The binder covered a patch of the Arabidopsis thaliana protein NERD (zinc finger CCCH domain-containing protein 19) where helices bearing nonpolar side chains adjoin a short strand and a loop rich in arginine and lysine. It was an antibody Fv, with chains VH and VL.

Target sequence: SDETMEWASKELLDLVVHMRRGDRSFLPMLEVQTLLLAYIKRYNLRDPRRKSQVICDSRLQNLFGKSHVGHFEMLNLLDSHFLK

Starting design: VH: QVQLVESGGGVVQPGRSLRLSCTASGFTFDDFDMHWVRQAPGKGLEWVAAISYDGRDKMYADSVKGRFTISRDNSKNILFLQMDSLRLEDTAVYYCARDDWANAFDIWGQGTLVTFSS VL: DIQMTQSPSSVSASVGDRVTITCRASQGIYSWLAWYQQKPGKAPKLLIYNASSLQSGVPSRFSGSGSGSDFTLTISSLQPEDFATYYCQQTNVFPSTFGGGTKVEHK

The predicted pose of the binder on its target:
């Protein structure tokens, strides 16, 4: 059972691995939230017309299942992606 | 001109209820998440509650969870804080604040004071 | 919750002085930190967001620095209108938390 369970969904791990240059080590929720905000800033994903909204790129759409997502919405949706 | 104006504060007895209102003008209200922040007399700032732009998601500080309810009416540009089972420790000036994303509050109202008669 | 420790609690300063205020988070918050100015009887005013970004309309004598857990607000040359209380705020996670404040007062 050494590799039967990951700490996160494959969608969340994809984000984590991307931002951490291949590192898939466990990140607590606080660190994942910070990483997500950094991702949104790096790729300029804020909706310029609705500043509370993020226009999801393909990675965030796979993660959240939506084309647009709010800050609170993202935080609530993240919880289900933590498997341990 | 971008503005937030709180109202509804006053002097109440412990255990009673009070409803605060915050009227927004000069910007598209339903584009922004909104917050309540309070400040006890002579003390620092304490975050109280937040509500998403569409009203669907809400968060509360542990000290008020179960007693306070944040809500908004986007058709009237009003943010609300329903405060039930009030305690002496809730004594504060209550501010509404606009979240310019990632919890930085770029616009604040003037505040409304909640105090208690003894 | 992330605790924010702000120091000093007060500073006595004169017009023209360089004033430095520090803020430390109980755990890393990258650069998700804001600074506010508050005058008596008034609401806080946002000065700095994202640790070092100056809010529109804020004089350039205000600057922010730091990342991770240690942050600094600097007023390069204190003006009469800068006597006020200053708060840091971590903007990383809920619940958002503020430092205890630093009162900058006339010597």
């Amino acid at each position: 059972s050494d590799e039967t369970m990951e700490w996160a969904s494959k969608e969340l791990l994809d984000l984590v691995v991307h931002m951490r240059r291949g590192d898939r080590s466990f990140l607590p929720m606080l660190e994942v939230q910070t990483l997500l905000l950094a991702y949104i800033k790096r790729y300029n994903l804020r909706d310029p017309r609705r500043k509370s909204q993020v226009i999801c790129d393909s990675r965030l759409q796979n993660l959240f299942g939506k084309s647009h997502v709010g800050h609170f919405e993202m935080l609530n949706l993240l919880d289900s992606h933590f498997l341990k | 001109q971008v503005q937030l104006v709180e109202s509804g504060g006053g002097v109440v007895q412990p255990g009673r209820s009070l409803r605060l209102s915050c009227t927004a003008s000069g910007f598209t209200f339903d584009d922004f998440d909104m917050h309540w922040v309070r400040q006890a007399p002579g003390k620092g700032l304490e975050w109280v509650a937040a509500i998403s732009y569409d009203g669907r998601d809400k968060m509360y500080a542990d000290s008020v969870k179960g007693r306070f309810t944040i809500s908004r009416d986007n058709s009237k540009n009003i943010l609300f804080l329903q405060m039930d089972s009030l305690r002496l420790e809730d004594t504060a000036v209550y501010y509404c604040a606009r979240d310019d994303w990632a919890n930085a509050f770029d616009i604040w109202g003037q505040g409304t004071l909640v105090t208690f008669s003894s | 919750d992330i605790q924010m420790t702000q120091s000093p609690s007060s500073v006595s300063a004169s017009v023209g002085d360089r004033v430095t205020i520090t803020c430390r988070a109980s755990q890393g918050i990258y650069s998700w930190l804001a600074w506010y100015q508050q005058k008596p009887g008034k609401a806080p005013k946002l000065l700095i967001y994202n640790a070092s970004s100056l809010q529109s309309g804020v004089p350039s004598r205000f600057s922010g620095s730091g990342s991770g857990s240690d942050f600094t607000l600097t007023i390069s040359s204190l003006q009469p209108e800068d006597f006020a209380t200053y708060y840091c705020q971590q903007t990383n996670v809920f619940p958002s938390t503020f430092g205890g404040g630093t009162k900058v007062e006339h010597k």

Every structure and every effect on binding described here came from computation, and none from experiment. Numbering is sequential along each chain; binder residues carry the prefix VH or VL, and all others belong to the target.

At the start, VH W101 in CDR-H3 lay against L37, I40, R46, S52 and V54. VH D31 and VH D100 formed salt bridges with R50 and R46, respectively, in the target's loop. Several VH residues and VL F94 surrounded the helical residue F72, while other VL residues covered L30, T34 and L37. Each candidate was made from, and compared with, the best design so far, called the parent.

## Candidate 1: VH N103→S

VH N103, in CDR-H3, only grazed H71 before it was shortened to serine. With this substitution, interaction with the target was predicted to be essentially unaffected, and the parent was retained. The serine made marginal contact with R46, and VL N92 lost its hydrogen bond to T34. One small neutral side chain apparently offered as little here as the other.

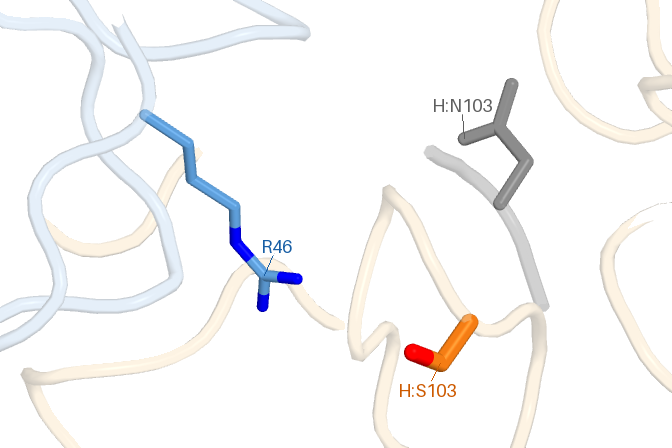
VH N103→S near target R46, with the old binder laid onto the new pose, the old side chain gray, the new one orange and the target blue. Dashes in these pictures mark polar contacts in a single prediction; a bond that most other predictions lack is treated as absent in the text.

## Candidate 2: VH D31→A

Alanine replaced the CDR-H1 aspartate that paired with R50 and shared a backbone hydrogen bond with target S52. Carrying it, the binder was modelled as about equal to the parent, which stayed. The salt bridge and backbone bond disappeared, but VH D100 met K51 and VH W101 hydrogen-bonded to H71. These gains may have offset the loss, or the original ion pair may have been worth little.

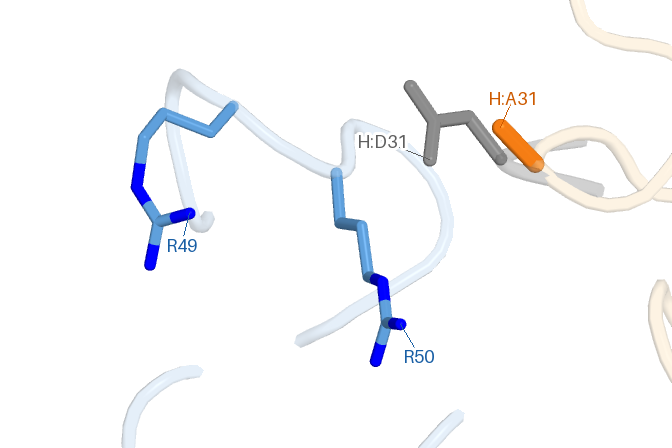
VH D31→A with target R49 and R50.

## Candidate 3: VH N103→Q

The asparagine at the fringe of H71 was lengthened by one methylene group. Given this substitution, the candidate was expected to match the parent in binding, and it was set aside. Glutamine lay against R46 and hydrogen-bonded to it, while VH D30 lost its backbone bond to R50. Reaching the arginine with a neutral group seemed insufficient.

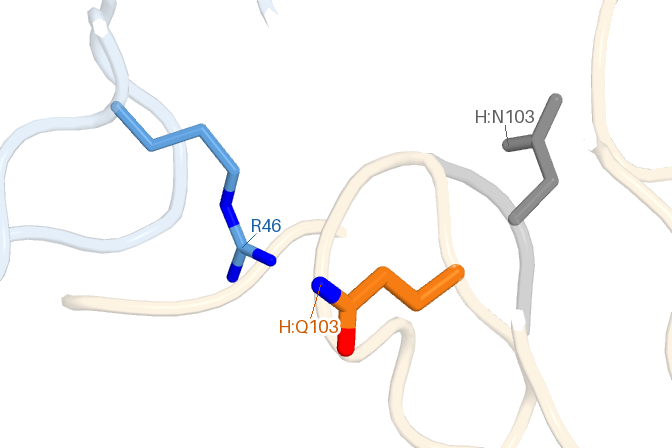
VH N103→Q beside target R46, with the old binder laid onto the new pose.

## Candidate 4: VH N103→D

The same asparagine, with its faint contact to H71, became aspartate, similar in shape but negatively charged. Interaction with the target was predicted to be strongly favoured, and this candidate became the parent.

VH D103 formed a salt bridge with R46, which VH D100 relinquished. Nearby, VH W101 gained contact with Q53 and a hydrogen bond to its backbone. Since asparagine, serine and glutamine had all performed alike, charge was the likely cause: a carboxylate complements arginine both electrostatically and as a hydrogen-bond acceptor, and it may have been better placed for R46 here than at VH position 100.

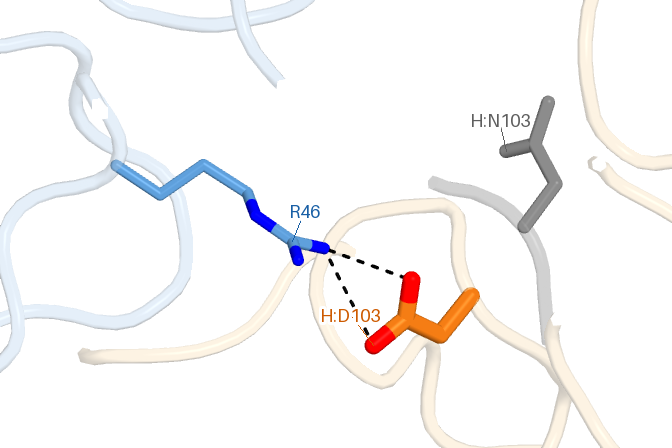
VH N103→D beside target R46, with the old binder laid onto the new pose.

## Candidate 5: VH S52→L

VH S52 in CDR-H2, which rested against F72, was changed to leucine. Carrying this substitution, the binder was computed to be far weaker than the parent and was discarded. It could not be placed reliably on the target, so its contacts were unknown. Leucine often suits an aromatic neighbour, but the space beside F72 probably could not hold it.

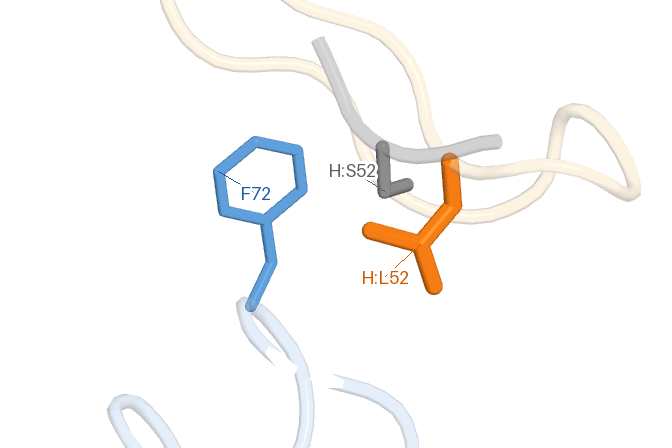
VH S52→L with target F72.

## Candidate 6: VH M59→S

Another CDR-H2 neighbour of F72, VH M59, was cut back to serine. The candidate was expected to bind about as well as the parent, which was kept. Serine still touched F72, and VH D31 picked up a salt bridge with R49. The long methionine side chain thus appeared dispensable.

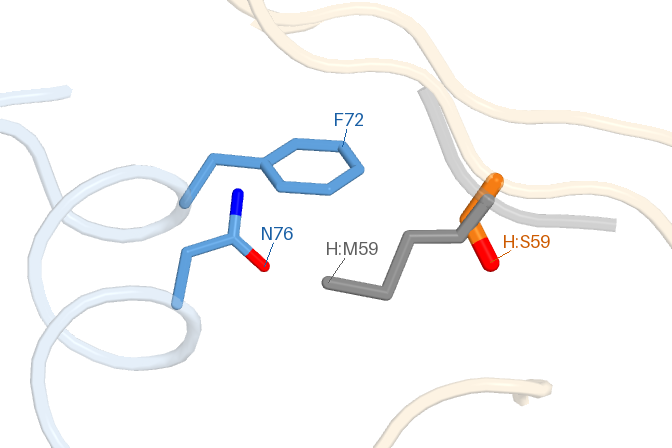
VH M59→S with target F72 and N76.

## Candidate 7: VH M59→Y

Tyrosine next took the place of the methionine lying against F72. Under this substitution, the modelled interaction was favoured, and VH Y59 joined VH D103 in the parent. Tyrosine preserved the packing and added hydrogen bonds to N76 and to the backbone of F72 and N76. Methionine and serine had supplied only packing, so the benefit plausibly came from a rigid ring that held a hydroxyl within reach of the helix's polar groups.

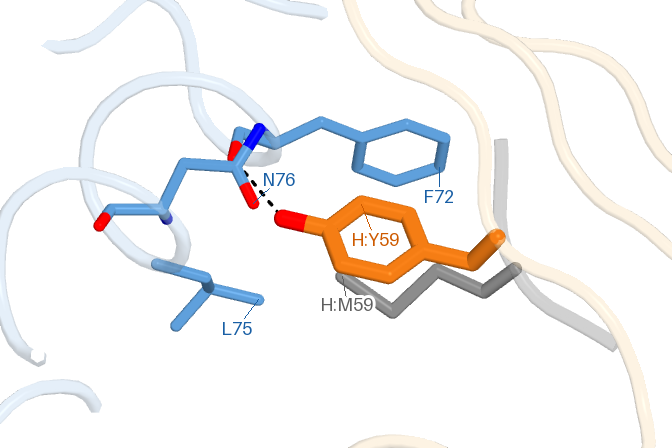
VH M59→Y with target F72, L75 and N76.

## Candidate 8: VL G28→N

VL G28 in CDR-L1, which just brushed T34, became asparagine. Carrying it, the binder was predicted to be weaker than the parent, and the substitution was dropped. Asparagine made similarly scant contact with T34. Some contacts formed elsewhere, but VL V93 left T34 and VL F94 lost a backbone hydrogen bond to Q33. These mixed changes gave no clear explanation; the loop may have needed a conformation that glycine adopts more easily.

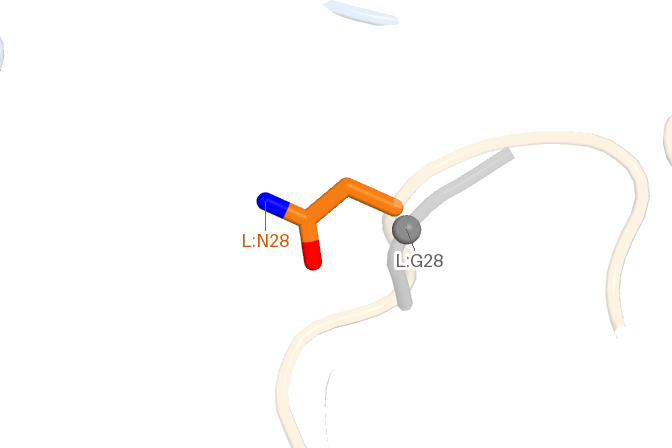
VL G28→N, with no target residue close enough to be drawn.

## Candidate 9: VL N50→S/N92→Y/V93→H

In the parent, VL N50 in CDR-L2 hydrogen-bonded to K41. In CDR-L3, VL N92 hydrogen-bonded to T34, and VL V93 lay against L30, Q33 and T34. Given serine, tyrosine and histidine at these positions, the candidate was expected to fall far short of the parent in binding, and it was rejected. No dependable bound arrangement emerged. Two larger rings may have crowded the helix around T34, although no single substitution could be blamed.

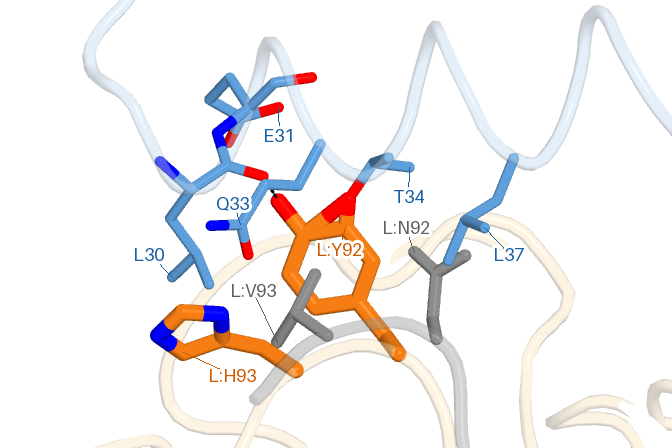
VL N92→Y/V93→H with target L30, E31, Q33, T34 and L37.

## Candidate 10: VH D33→I/Y53→H/A102→Y

These substitutions spanned all three VH CDRs. VH D33 had touched target S52 and F72; VH Y53 had covered R50, S52 and Q53, hydrogen-bonding to the last; and VH A102 had skimmed L37 and H71. With the three combined, interaction was predicted to be strongly disfavoured, and the parent stood. The binder's position became uncertain. Lost polar interactions and added bulk were both plausible causes, but could not be separated.

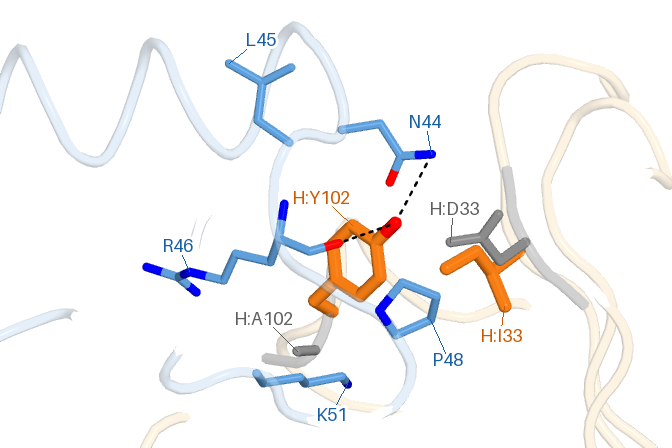
VH D33→I/A102→Y with target N44, L45, R46, P48 and K51, the old binder laid onto the new pose.

## Candidate 11: VH F32→Y/VL N50→D/VL S96→Y

Before substitution, VH F32 in CDR-H1 leaned on K51, VL N50 hydrogen-bonded to K41, and VL S96 in CDR-L3 had no consistent target partner. Carrying the two tyrosines and the aspartate, the binder was modelled as stronger than the parent, and all three were carried forward.

VH Y32 kept the contact with K51, VL D50 formed a salt bridge with K41, and VL Y96 lightly touched H71 and F72. VH Y59 lost its bond to the N76 backbone. The new charge pair was an attractive explanation, but none of the three substitutions was tested alone.

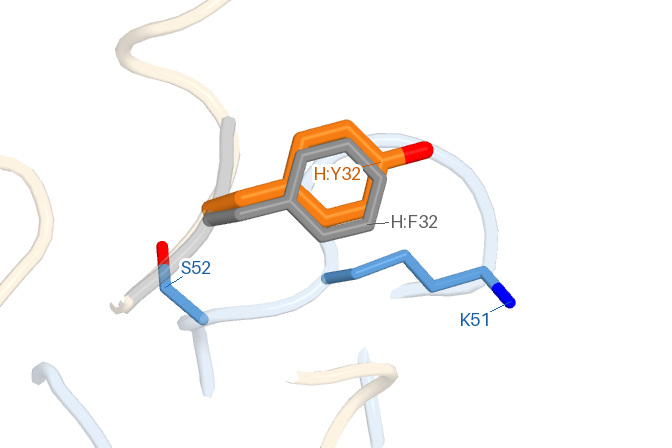
VH F32→Y with target K51 and S52.

## Candidate 12: VL V93→S

VL V93, which now rested on L30, was replaced by serine. The candidate was expected to equal the parent in binding, and it was not adopted. Serine scarcely reached L30, but VL Q27 came to lie against that leucine, perhaps compensating for a modest nonpolar contact.

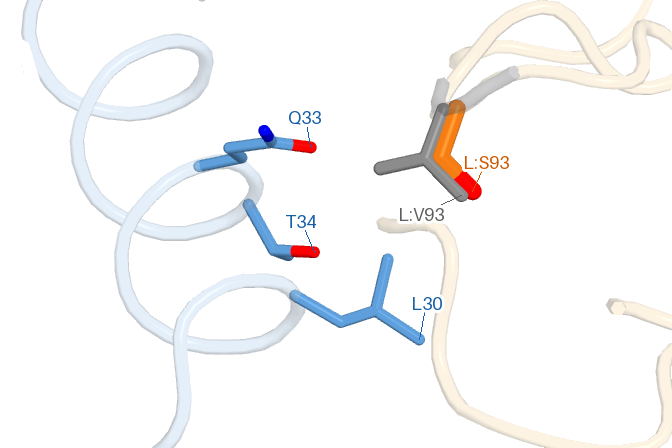
VL V93→S with target L30, Q33 and T34.

## Candidate 13: VH D31→Q

Glutamine replaced VH D31, which paired with R50 and made backbone hydrogen bonds to K51 and S52. The computed interaction was largely unaffected, leaving the parent in place. The salt bridge vanished, while the packing against R50 and those backbone bonds survived. Together with the earlier alanine, this suggested that the charge at this position contributed little.

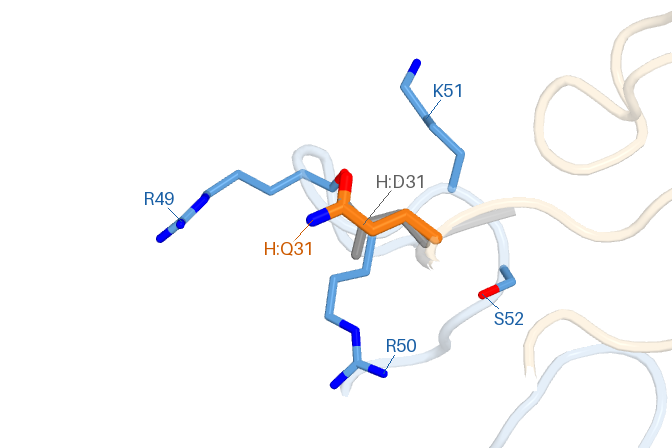
VH D31→Q with target R49, R50, K51 and S52.

## Candidate 14: VH D33→Y

VH D33 in CDR-H1, in contact with target S52 and F72, was enlarged to tyrosine. Carrying this ring, the binder was predicted to be much weaker than the parent and was not kept. No trustworthy pose was obtained. The ring probably did not fit between the target's loop and F72, though loss of the carboxylate may also have mattered.

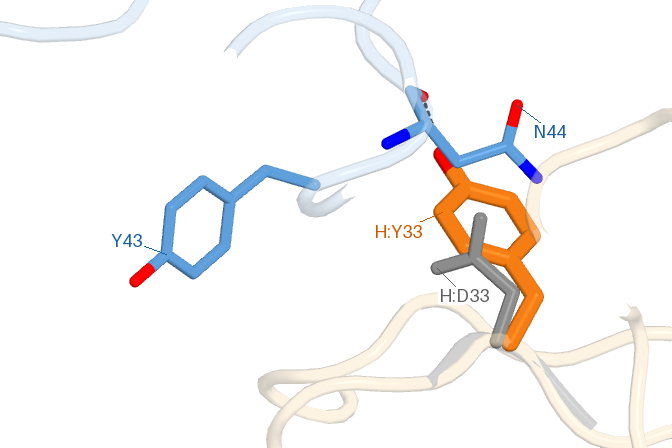
VH D33→Y with target Y43 and N44, the old binder laid onto the new pose.

## The resulting interface

The best design was candidate 11, which carried VH F32→Y/M59→Y/N103→D and VL N50→D/S96→Y. Its interface was modelled with confidence, and its predicted binding was far better than that of the starting design.

Final design: VH: QVQLVESGGGVVQPGRSLRLSCTASGFTFDDYDMHWVRQAPGKGLEWVAAISYDGRDKYYADSVKGRFTISRDNSKNILFLQMDSLRLEDTAVYYCARDDWADAFDIWGQGTLVTFSS VL: DIQMTQSPSSVSASVGDRVTITCRASQGIYSWLAWYQQKPGKAPKLLIYDASSLQSGVPSRFSGSGSGSDFTLTISSLQPEDFATYYCQQTNVFPYTFGGGTKVEHK

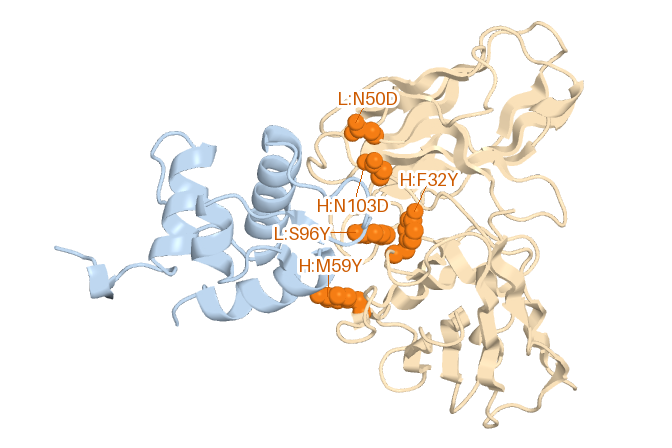
The whole final complex, with the target pale blue, the binder pale orange and the side chains that differ from the start as orange spheres.

The predictions favoured aromatic packing flanked by well-placed acids. VH W101 lay among L37, I40, V54 and the target's loop, while VL F94 covered F72 and L75, although neither binder residue was varied. The clearest preferences were for aspartate at VH 103, facing R46, and tyrosine at VH 59, spanning F72 and N76. Aspartate at VL 50, facing K41, was favoured in company with tyrosines at VH 32 and VL 96. Not every contact was needed, since VH 31 could lose its charge and VL 93 could become serine with little predicted effect.

The predictions argued against bulky side chains at VH 33 and VH 52 beside F72, against asparagine in place of glycine at VL 28 and, less specifically, against the combined substitutions that put new rings at VL 92 and VL 93 or at VH 102.